# Mutating an antibody Fv against a SpoIIAA-like protein

The target was a SpoIIAA-like protein from Pontibacter.

Target sequence: MIIPNKFLKLDYNPTKDILLVDWPNMHSYTLPEVTYIINEVVETVRSYDIKRILTDTRQSKVTVPMEEYAGIINNLALQLASTRLQKFAKLKTPDPDRETISSNAAALVVGSIMYRSFESMEEAIEWLVES

Starting Fv, with heavy (HC) and light (LC) chains each numbered sequentially: VH: EVQLVQSGPELKKPGASVKVSCKASGYTFTDHAINWVRQAPGQGLEWMGWILTKNGMQTYADDFKGRFVFSLDTSVSTAYLQISSLKAEDTAVYYCERDVYHDNWGQGTLVTVSS VL: DIQVTQSPSSLSASVGDRVTITCITSTDRTLWFNWYQQKPGKVPKLLISGASKLKPGVPSRFSGSGSGTDFTLTISSLQPEDVATYYCLQEFLYILTFGQGTKVEIK

A model of the two together, with the target as the first chain:
């Protein structure tokens, strides 16, 4: 099921209960765009009572300062912890700062949301559907 | 052991209806969607759609919107495929299979539609 | 408009030959991908789960590889019992799509 969004592809699979969040081949995001995208993901998870997320940010760039970006990602983690989300899988990016930001955010919600980063979509999906 | 056991073969005339059952065992029925797959004689496998056993939400492939209806009886862990206004081209083997890995299939139900 | 193009539609090979069957998908987003073997009058049998994971009890001459849009089933040394029709299955979003099948025969 495709959920309309101006900036990203939100594909929900009801049989696996996975929201696929894919940033299309967009070059850059501004701070308001990143904030909007993050809020849309949280509202989607809440509205559809989604338990699993797979995100692919490998083709996106972030132009906001990394400190501000980290604050937004930490807030995303805390907002997702208030939903019934159980697992969050991420496809690894080549950007070590973004990987560190994601890991730090996941640490804030340990015990609410299981987080893992993967090299391939197939490995991520297998982990997401494990009981 | 996960098992999907389907009802036996059906011989029907054009215009009739048929209801194929798929009884699940060996797992919590409401944890996995059921997919239906058609295979006409000598042809490939064709996905018909799925039904969520948790809440009855269902989706049909385009070619199966209309005369094909999925249903459930969760009290007996059973999924159903009903085909109305049967046509000769509905002659096929109909399979149920369990999501998430698509690794457990029913044995198939042959529905034959002839005058 | 999801399409899965499976090739070849049929092949004939000698015992011991390496056989390669490919499925090319119209989308680079595959949620799940399987390979099945079907013998006449039988239910499809799962060989490869999640593109590359060999199902227990399946001979090690079978292997699967691929990601994105290109997926491959390989039989490293064809045996007489491998005569069957092979299907790939792709899941994209909530839609399942089978390849059209590949009939494998012995020369």
């Amino acid at each position: 099921m495709i959920i309309p969004n101006k900036f990203l592809k939100l594909d929900y699979n009801p049989t696996k209960d996975i929201l696929l969040v894919d940033w299309p081949n967009m070059h850059s995001y501004t701070l308001p765009e990143v904030t909007y995208i993050i809020n849309e993901v949280v509202e989607t998870v809440r509205s559809y009572d989604i338990k699993r997320i797979l995100t692919d940010t490998r083709q996106s760039k972030v132009t906001v300062p990394m400190e501000e970006y980290a604050g937004i990602i930490n807030n995303l983690a805390l907002q997702l912890a208030s939903t019934r989300l159980q697992k969050f899988a991420k496809l690894k990016t080549p950007d070590p700062d973004r990987e560190t930001i994601s890991s730090n955010a996941a640490a804030l919600v340990v015990g609410s949301i299981m987080y893992r980063s993967f090299e391939s979509m197939e490995e991520a999906i297998e982990w997401l559907v494990e009981s | 052991e996960v098992q999907l056991v389907q009802s036996g073969p059906e011989l029907k005339k054009p215009g009739a209806s048929v209801k194929v059952s798929c009884k699940a065992s060996g797992y919590t029925f409401t944890d996995h969607a059921i997919n239906w797959v058609r295979q006409a004689p000598g042809q490939g496998l064709e996905w018909m759609g799925w039904i969520l056993t948790k809440n009855g939400m269902q989706t049909y492939a385009d070619d199966f919107k209309g005369r094909f209806v999925f249903s459930l009886d969760t009290s007996v862990s059973t999924a159903y495929l009903q085909i109305s206004s049967l046509k000769a081209e509905d002659t096929a083997v109909y399979y149920c299979e369990r999501d998430v890995y698509h690794d457990n299939w029913g044995q198939g139900t042959l529905v034959t539609v002839s005058s | 408009d999801i399409q899965v193009t499976q090739s070849p539609s049929s092949l004939s090979a000698s015992v011991g030959d390496r056989v390669t069957i490919t499925c090319i998908t119209s989308t680079d987003r595959t949620l799940w991908f399987n390979w099945y073997q079907q013998k006449p009058g039988k239910v499809p049998k799962l060989l490869i789960s999640g593109a590359s994971k060999l199902k227990p009890g399946v001979p090690s001459r079978f292997s699967g590889s691929g990601s994105g849009t290109d997926f491959t089933l390989t039989i490293s040394s064809l045996q007489p019992e491998d005569v069957a029709t092979y299907y790939c299955l792709q899941e994209f979003l909530y839609i399942l799509t089978f390849g059209q099948g590949t009939k494998v025969e012995i020369k």

Every structure and outcome described here was predicted by computer, not measured in an assay.

## 1. LC p.Leu93Ser

LC p.Leu93Ser, in CDR-L3, strongly favored predicted binding. The original leucine lay against target Asp11 and formed a backbone hydrogen bond with target Asn13. Serine kept that bond and added hydrogen bonds to Asp11 and the backbone of target Met1, although LC Arg29 lost its salt bridge to Asp11.

Leucine cannot donate a side-chain hydrogen bond to a carboxylate, whereas serine can, so a small hydroxyl probably suited this polar spot better. The variant became the baseline.

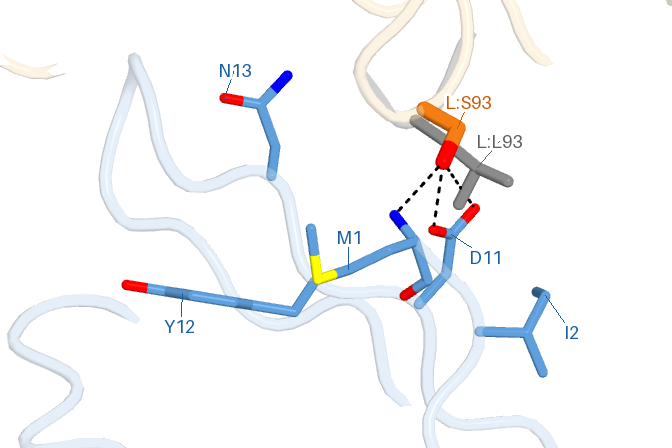
LC p.Leu93Ser near target Met1, Asp11 and Asn13, with the old side chain in gray, the new one in orange and target residues in blue. The close-ups each come from a single predicted structure, whose polar contacts are dashed; only those that persist from model to model count as bonds in the text.

## 2. HC p.His32Tyr

The HC p.His32Tyr variant was predicted to bind more strongly than the baseline. Neither histidine nor tyrosine held a consistent contact with the target from this CDR-H1 position, so the contacts did not explain the gain. The mutation was carried forward.

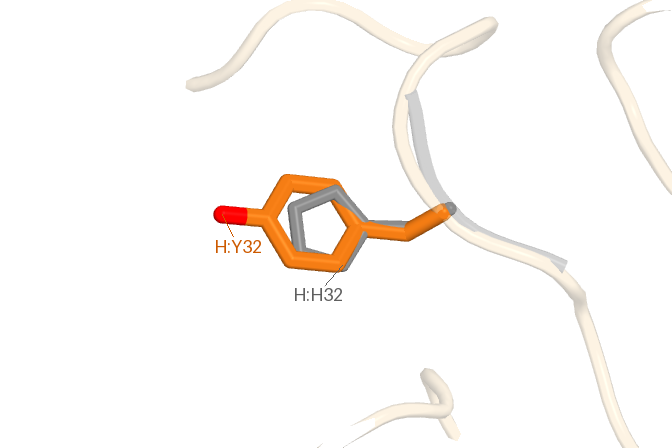
HC p.His32Tyr, with no target residue close enough to be drawn.

## 3. LC p.Leu31Gly

With LC p.Leu31Gly, the modelled binder appeared to hold the target far less tightly. In the baseline, this CDR-L1 leucine rested against target Asn13, on a strand, and Ile125, on a helix. The variant could not be placed on the target reliably.

Glycine removes the side chain and lets the backbone move more freely. It may therefore have emptied a nonpolar space between strand and helix, loosened the loop, or both. Leucine was retained.

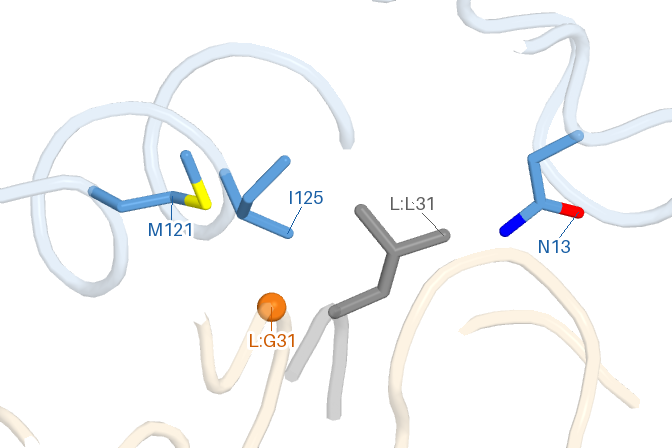
LC p.Leu31Gly near target Asn13, Met121 and Ile125.

## 4. HC p.Lys54Glu + LC p.Lys53Met

The HC p.Lys54Glu + LC p.Lys53Met variant performed on par with the baseline in the predictions. HC Lys54, in CDR-H2, had only grazed target Asp17, and glutamate made no lasting contact. LC Lys53, in CDR-L2, had both leaned on target Glu126 and formed a salt bridge with it. Methionine kept the packing without the charge.

The salt bridge may have been worth little, as is common where water competes for both charges, but opposing effects of the two mutations could also have cancelled. Neither was kept.

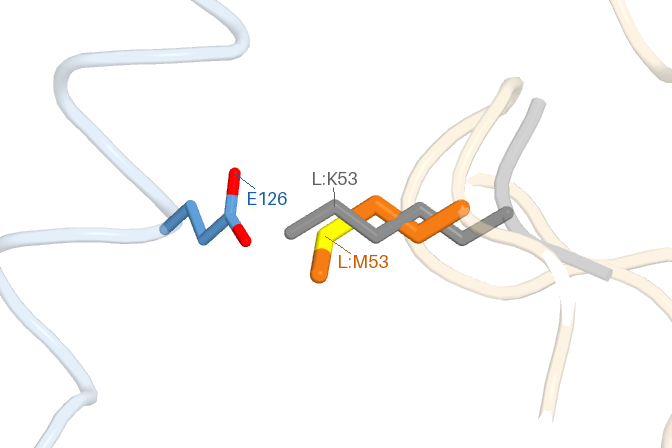
LC p.Lys53Met beside target Glu126.

## 5. LC p.Thr30Gly + LC p.Ser93Leu

LC p.Thr30Gly + LC p.Ser93Leu strongly disfavored predicted binding, and no dependable binding arrangement emerged. In the baseline, LC Thr30 of CDR-L1 only brushed target Met121 and Ile125, while LC Ser93 hydrogen-bonded to target Met1, Asp11 and Asn13.

Restoring leucine undid the first variant's favorable mutation and probably contributed to the loss. Glycine might also have made CDR-L1 more flexible, but it was not tested alone. The baseline was unchanged.

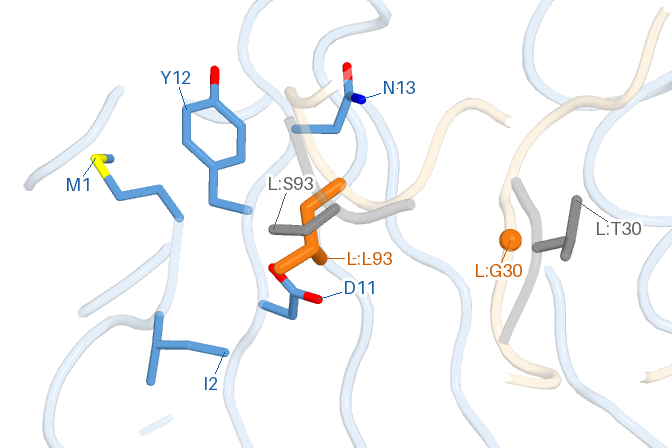
LC p.Thr30Gly + LC p.Ser93Leu laid onto the earlier design's pose, with target Met1, Asp11 and Asn13 among the residues drawn.

## 6. LC p.Leu31Glu

The LC p.Leu31Glu variant was predicted to bind much less strongly. Glutamate hydrogen-bonded to target Asn13, but it gave up leucine's packing against Asn13 and Ile125 and brought a negative charge close to target Asp11. Elsewhere, LC Tyr94 gained contact with target Pro14, and LC Trp32 lost contact with target Lys16.

The new hydrogen bond probably could not repay the charge repulsion and the loss of nonpolar contact. The mutation was discarded.

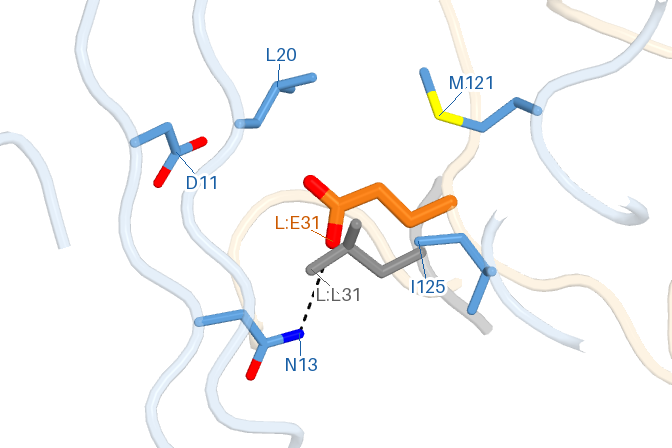
LC p.Leu31Glu among target Asp11, Asn13, Leu20, Met121 and Ile125.

## 7. LC p.Leu31Tyr

With LC p.Leu31Tyr, the binder appeared to bind less tightly in the model. Tyrosine preserved the contacts with target Asn13 and Ile125 and also reached target Leu20. Again, LC Tyr94 picked up target Pro14 while LC Trp32 lost target Lys16.

The contacts alone did not account for the decline. One possibility is that the ring fitted but its hydroxyl was poorly accommodated in largely nonpolar surroundings. The baseline kept leucine.

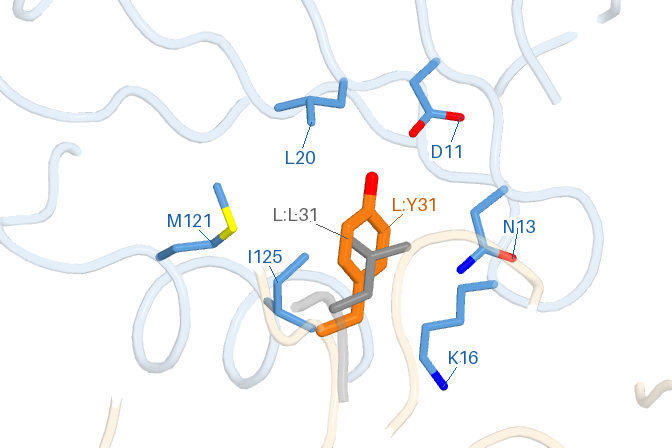
LC p.Leu31Tyr near target Asn13, Lys16, Leu20 and Ile125.

## 8. HC p.Trp50Asp

Against the target, the HC p.Trp50Asp variant was computed to perform far worse than the baseline. The CDR-H2 tryptophan had covered target Pro14 and Thr15, both in a loop. With aspartate, the position of the Fv on the target became uncertain.

An indole offers a broad, flat face that suits a proline ring and a threonine methyl group. A short carboxylate probably could not replace that surface, and it would be costly to bury. Tryptophan stayed.

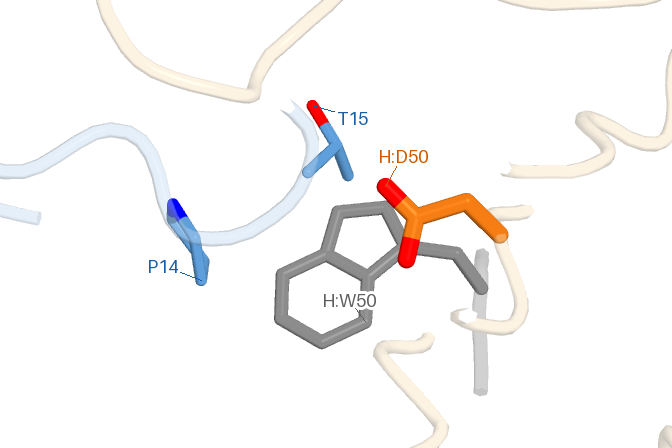
HC p.Trp50Asp beside target Pro14 and Thr15.

## 9. LC p.Ser93Tyr

LC p.Ser93Tyr weighed heavily against predicted binding. Where serine had hydrogen-bonded to target Met1, Asp11 and Asn13, tyrosine yielded no trustworthy model of the complex.

Both side chains carry a hydroxyl, but tyrosine holds it much farther from the backbone, beyond a bulky ring. The site probably needed a compact donor in just the right place. Serine was retained.

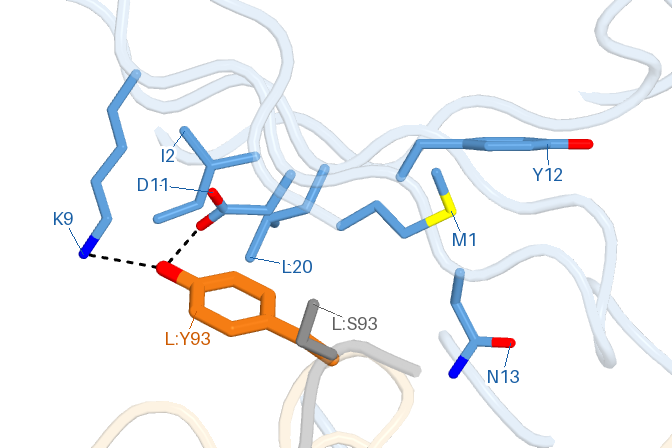
LC p.Ser93Tyr near target Met1, Ile2, Asp11, Tyr12 and Asn13.

## 10. HC p.Leu52Ile

The HC p.Leu52Ile variant was expected to bind less strongly than the baseline. Isoleucine touched target Pro14 and Thr15 from CDR-H2, just as leucine had. HC Met57 gained contact with Pro14, and LC Trp32 lost contact with target Lys16.

These shifts offered no clear explanation. Isoleucine has the same volume as leucine but branches nearer the backbone, so the position may have been sensitive to shape. The mutation was not kept.

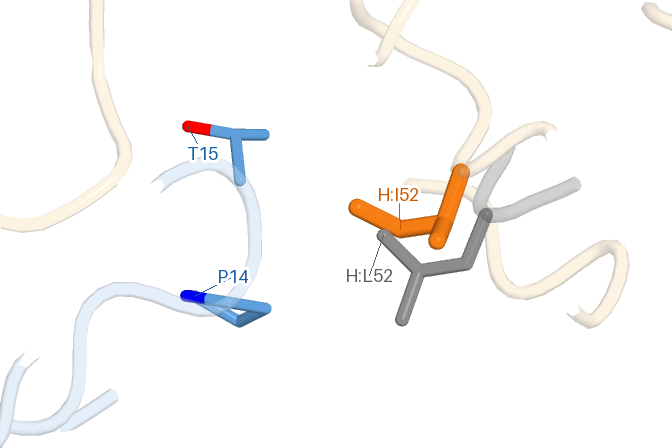
HC p.Leu52Ile beside target Pro14 and Thr15.

## 11. HC p.Leu52Trp

With HC p.Leu52Trp, predicted binding appeared much weaker. Leucine had fitted against target Pro14 and Thr15, but the tryptophan variant could not be positioned with any certainty.

A large, rigid indole may have crowded the target loop or neighboring binder side chains. Together with the isoleucine result, this suggested that hydrophobicity alone was not enough here. Leucine remained.

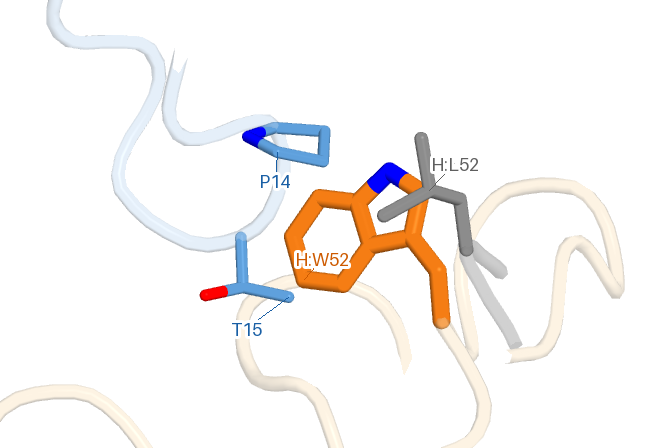
HC p.Leu52Trp beside target Pro14 and Thr15.

## 12. HC p.Tyr101Leu

The HC p.Tyr101Leu variant outperformed the baseline in the predictions. Both side chains lay against target Val129 from CDR-H3, and the changes appeared elsewhere. HC Lys54 formed a salt bridge with target Asp17, LC Trp32 traded target Lys16 for Glu122, and LC Tyr94 reached target Pro14. HC Met57 lost contact with target Met1.

The smaller leucine may have preserved the nonpolar contact while letting the Fv settle differently against the helix. This variant became the baseline.

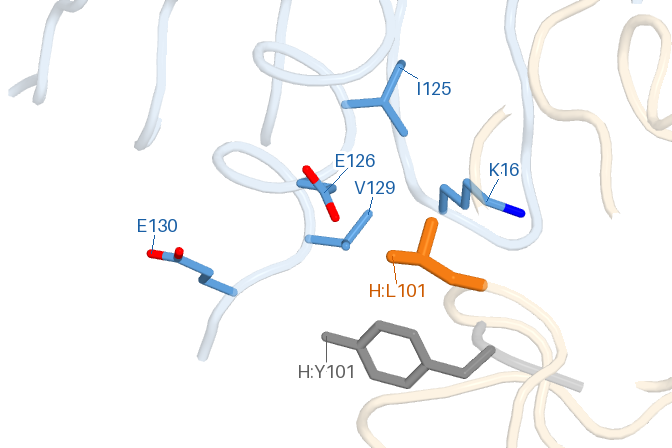
HC p.Tyr101Leu near target Lys16, Ile125, Glu126 and Val129.

## 13. LC p.Ser93Asn

LC p.Ser93Asn markedly disfavored predicted binding. Asparagine kept the hydrogen bond to the backbone of target Met1 and its own backbone bond to target Asn13, but it lost the bond to target Asp11.

Leucine, tyrosine and now asparagine had all fared far worse than serine. Polarity alone therefore seemed insufficient, and serine's small size and bond to Asp11 probably set it apart. The baseline stood.

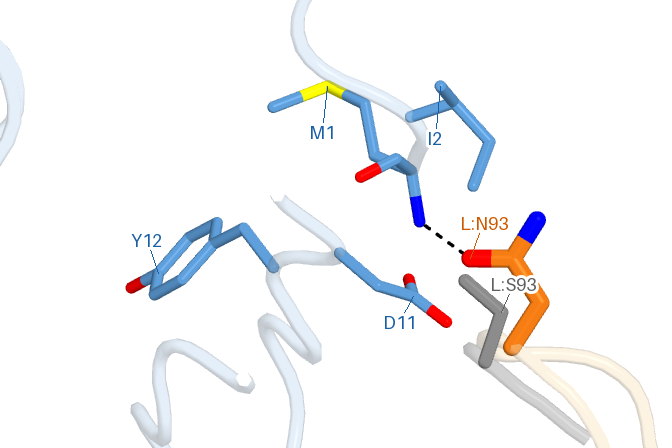
LC p.Ser93Asn near target Met1, Ile2, Asp11 and Tyr12.

## 14. HC p.Asp103Glu + LC p.Leu31Phe

The HC p.Asp103Glu + LC p.Leu31Phe variant was predicted to bind more strongly. Neither acidic residue at HC position 103, in CDR-H3, made a persistent target contact. In this baseline, LC Leu31 touched target Asn13, Lys16, Leu20 and Ile125, and phenylalanine exchanged Asn13 for Ile18 while keeping the rest. HC Leu52 lost contact with target Pro14, and HC Val100 lost its backbone hydrogen bond to target Lys16.

A ring without tyrosine's hydroxyl plausibly suited this hydrophobic patch. However, tyrosine had been tested on an earlier baseline and phenylalanine was never tested alone, so the gain belonged to the pair. Both mutations were kept.

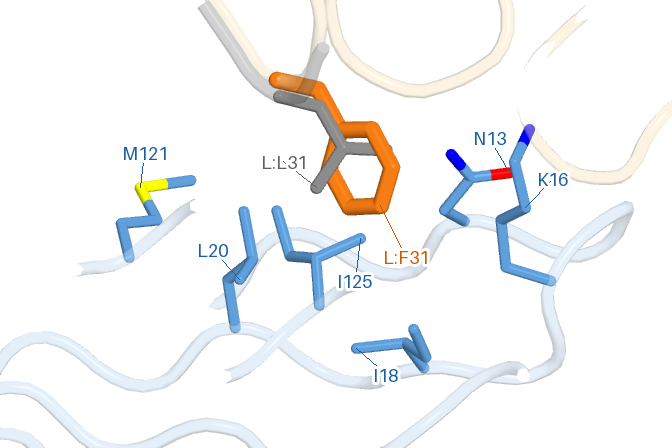
LC p.Leu31Phe among target Asn13, Lys16, Ile18, Leu20 and Ile125.

## The final design and the target's preferences

The last variant was the best overall, with far better predicted binding than the starting Fv and a confidently modelled interface. It carried HC p.His32Tyr + HC p.Tyr101Leu + HC p.Asp103Glu + LC p.Leu31Phe + LC p.Leu93Ser.

Final sequence: VH: EVQLVQSGPELKKPGASVKVSCKASGYTFTDYAINWVRQAPGQGLEWMGWILTKNGMQTYADDFKGRFVFSLDTSVSTAYLQISSLKAEDTAVYYCERDVLHENWGQGTLVTVSS VL: DIQVTQSPSSLSASVGDRVTITCITSTDRTFWFNWYQQKPGKVPKLLISGASKLKPGVPSRFSGSGSGTDFTLTISSLQPEDVATYYCLQEFSYILTFGQGTKVEIK

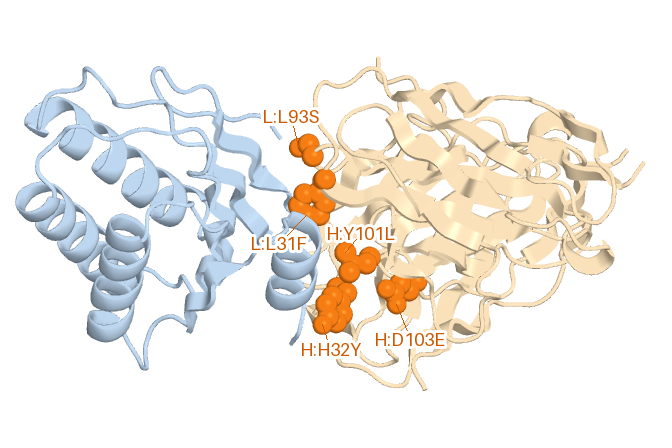
The final complex, with the target in pale blue, the binder in pale orange and side chains that differ from the start as orange spheres.

Along the target's N-terminal segment, the predictions favored a small hydroxyl at LC position 93, within reach of target Met1 and Asp11. At target Pro14 and Thr15, they favored the broad face of HC Trp50, with HC Leu52 alongside. HC Asp99 and LC Glu91 formed salt bridges with target Lys16 in the final model, though neither was varied.

Between strand and helix, target Ile18, Leu20 and Ile125 favored a substantial nonpolar side chain at LC position 31: leucine, or phenylalanine as tested with HC Glu103. Near target Val129, leucine was preferred to tyrosine at HC position 101. Tyrosine was preferred at HC position 32, and in the final model it hydrogen-bonded to target Ser131 and the Val129 backbone, contacts not seen when it was introduced.

The predictions argued against larger side chains at LC position 93, against glycine, glutamate or tyrosine at LC position 31, against aspartate at HC position 50, and against isoleucine or tryptophan at HC position 52. Overall, they favored closely fitted nonpolar side chains on the target's hydrophobic patches and a compact hydrogen-bond donor beside its Asp11.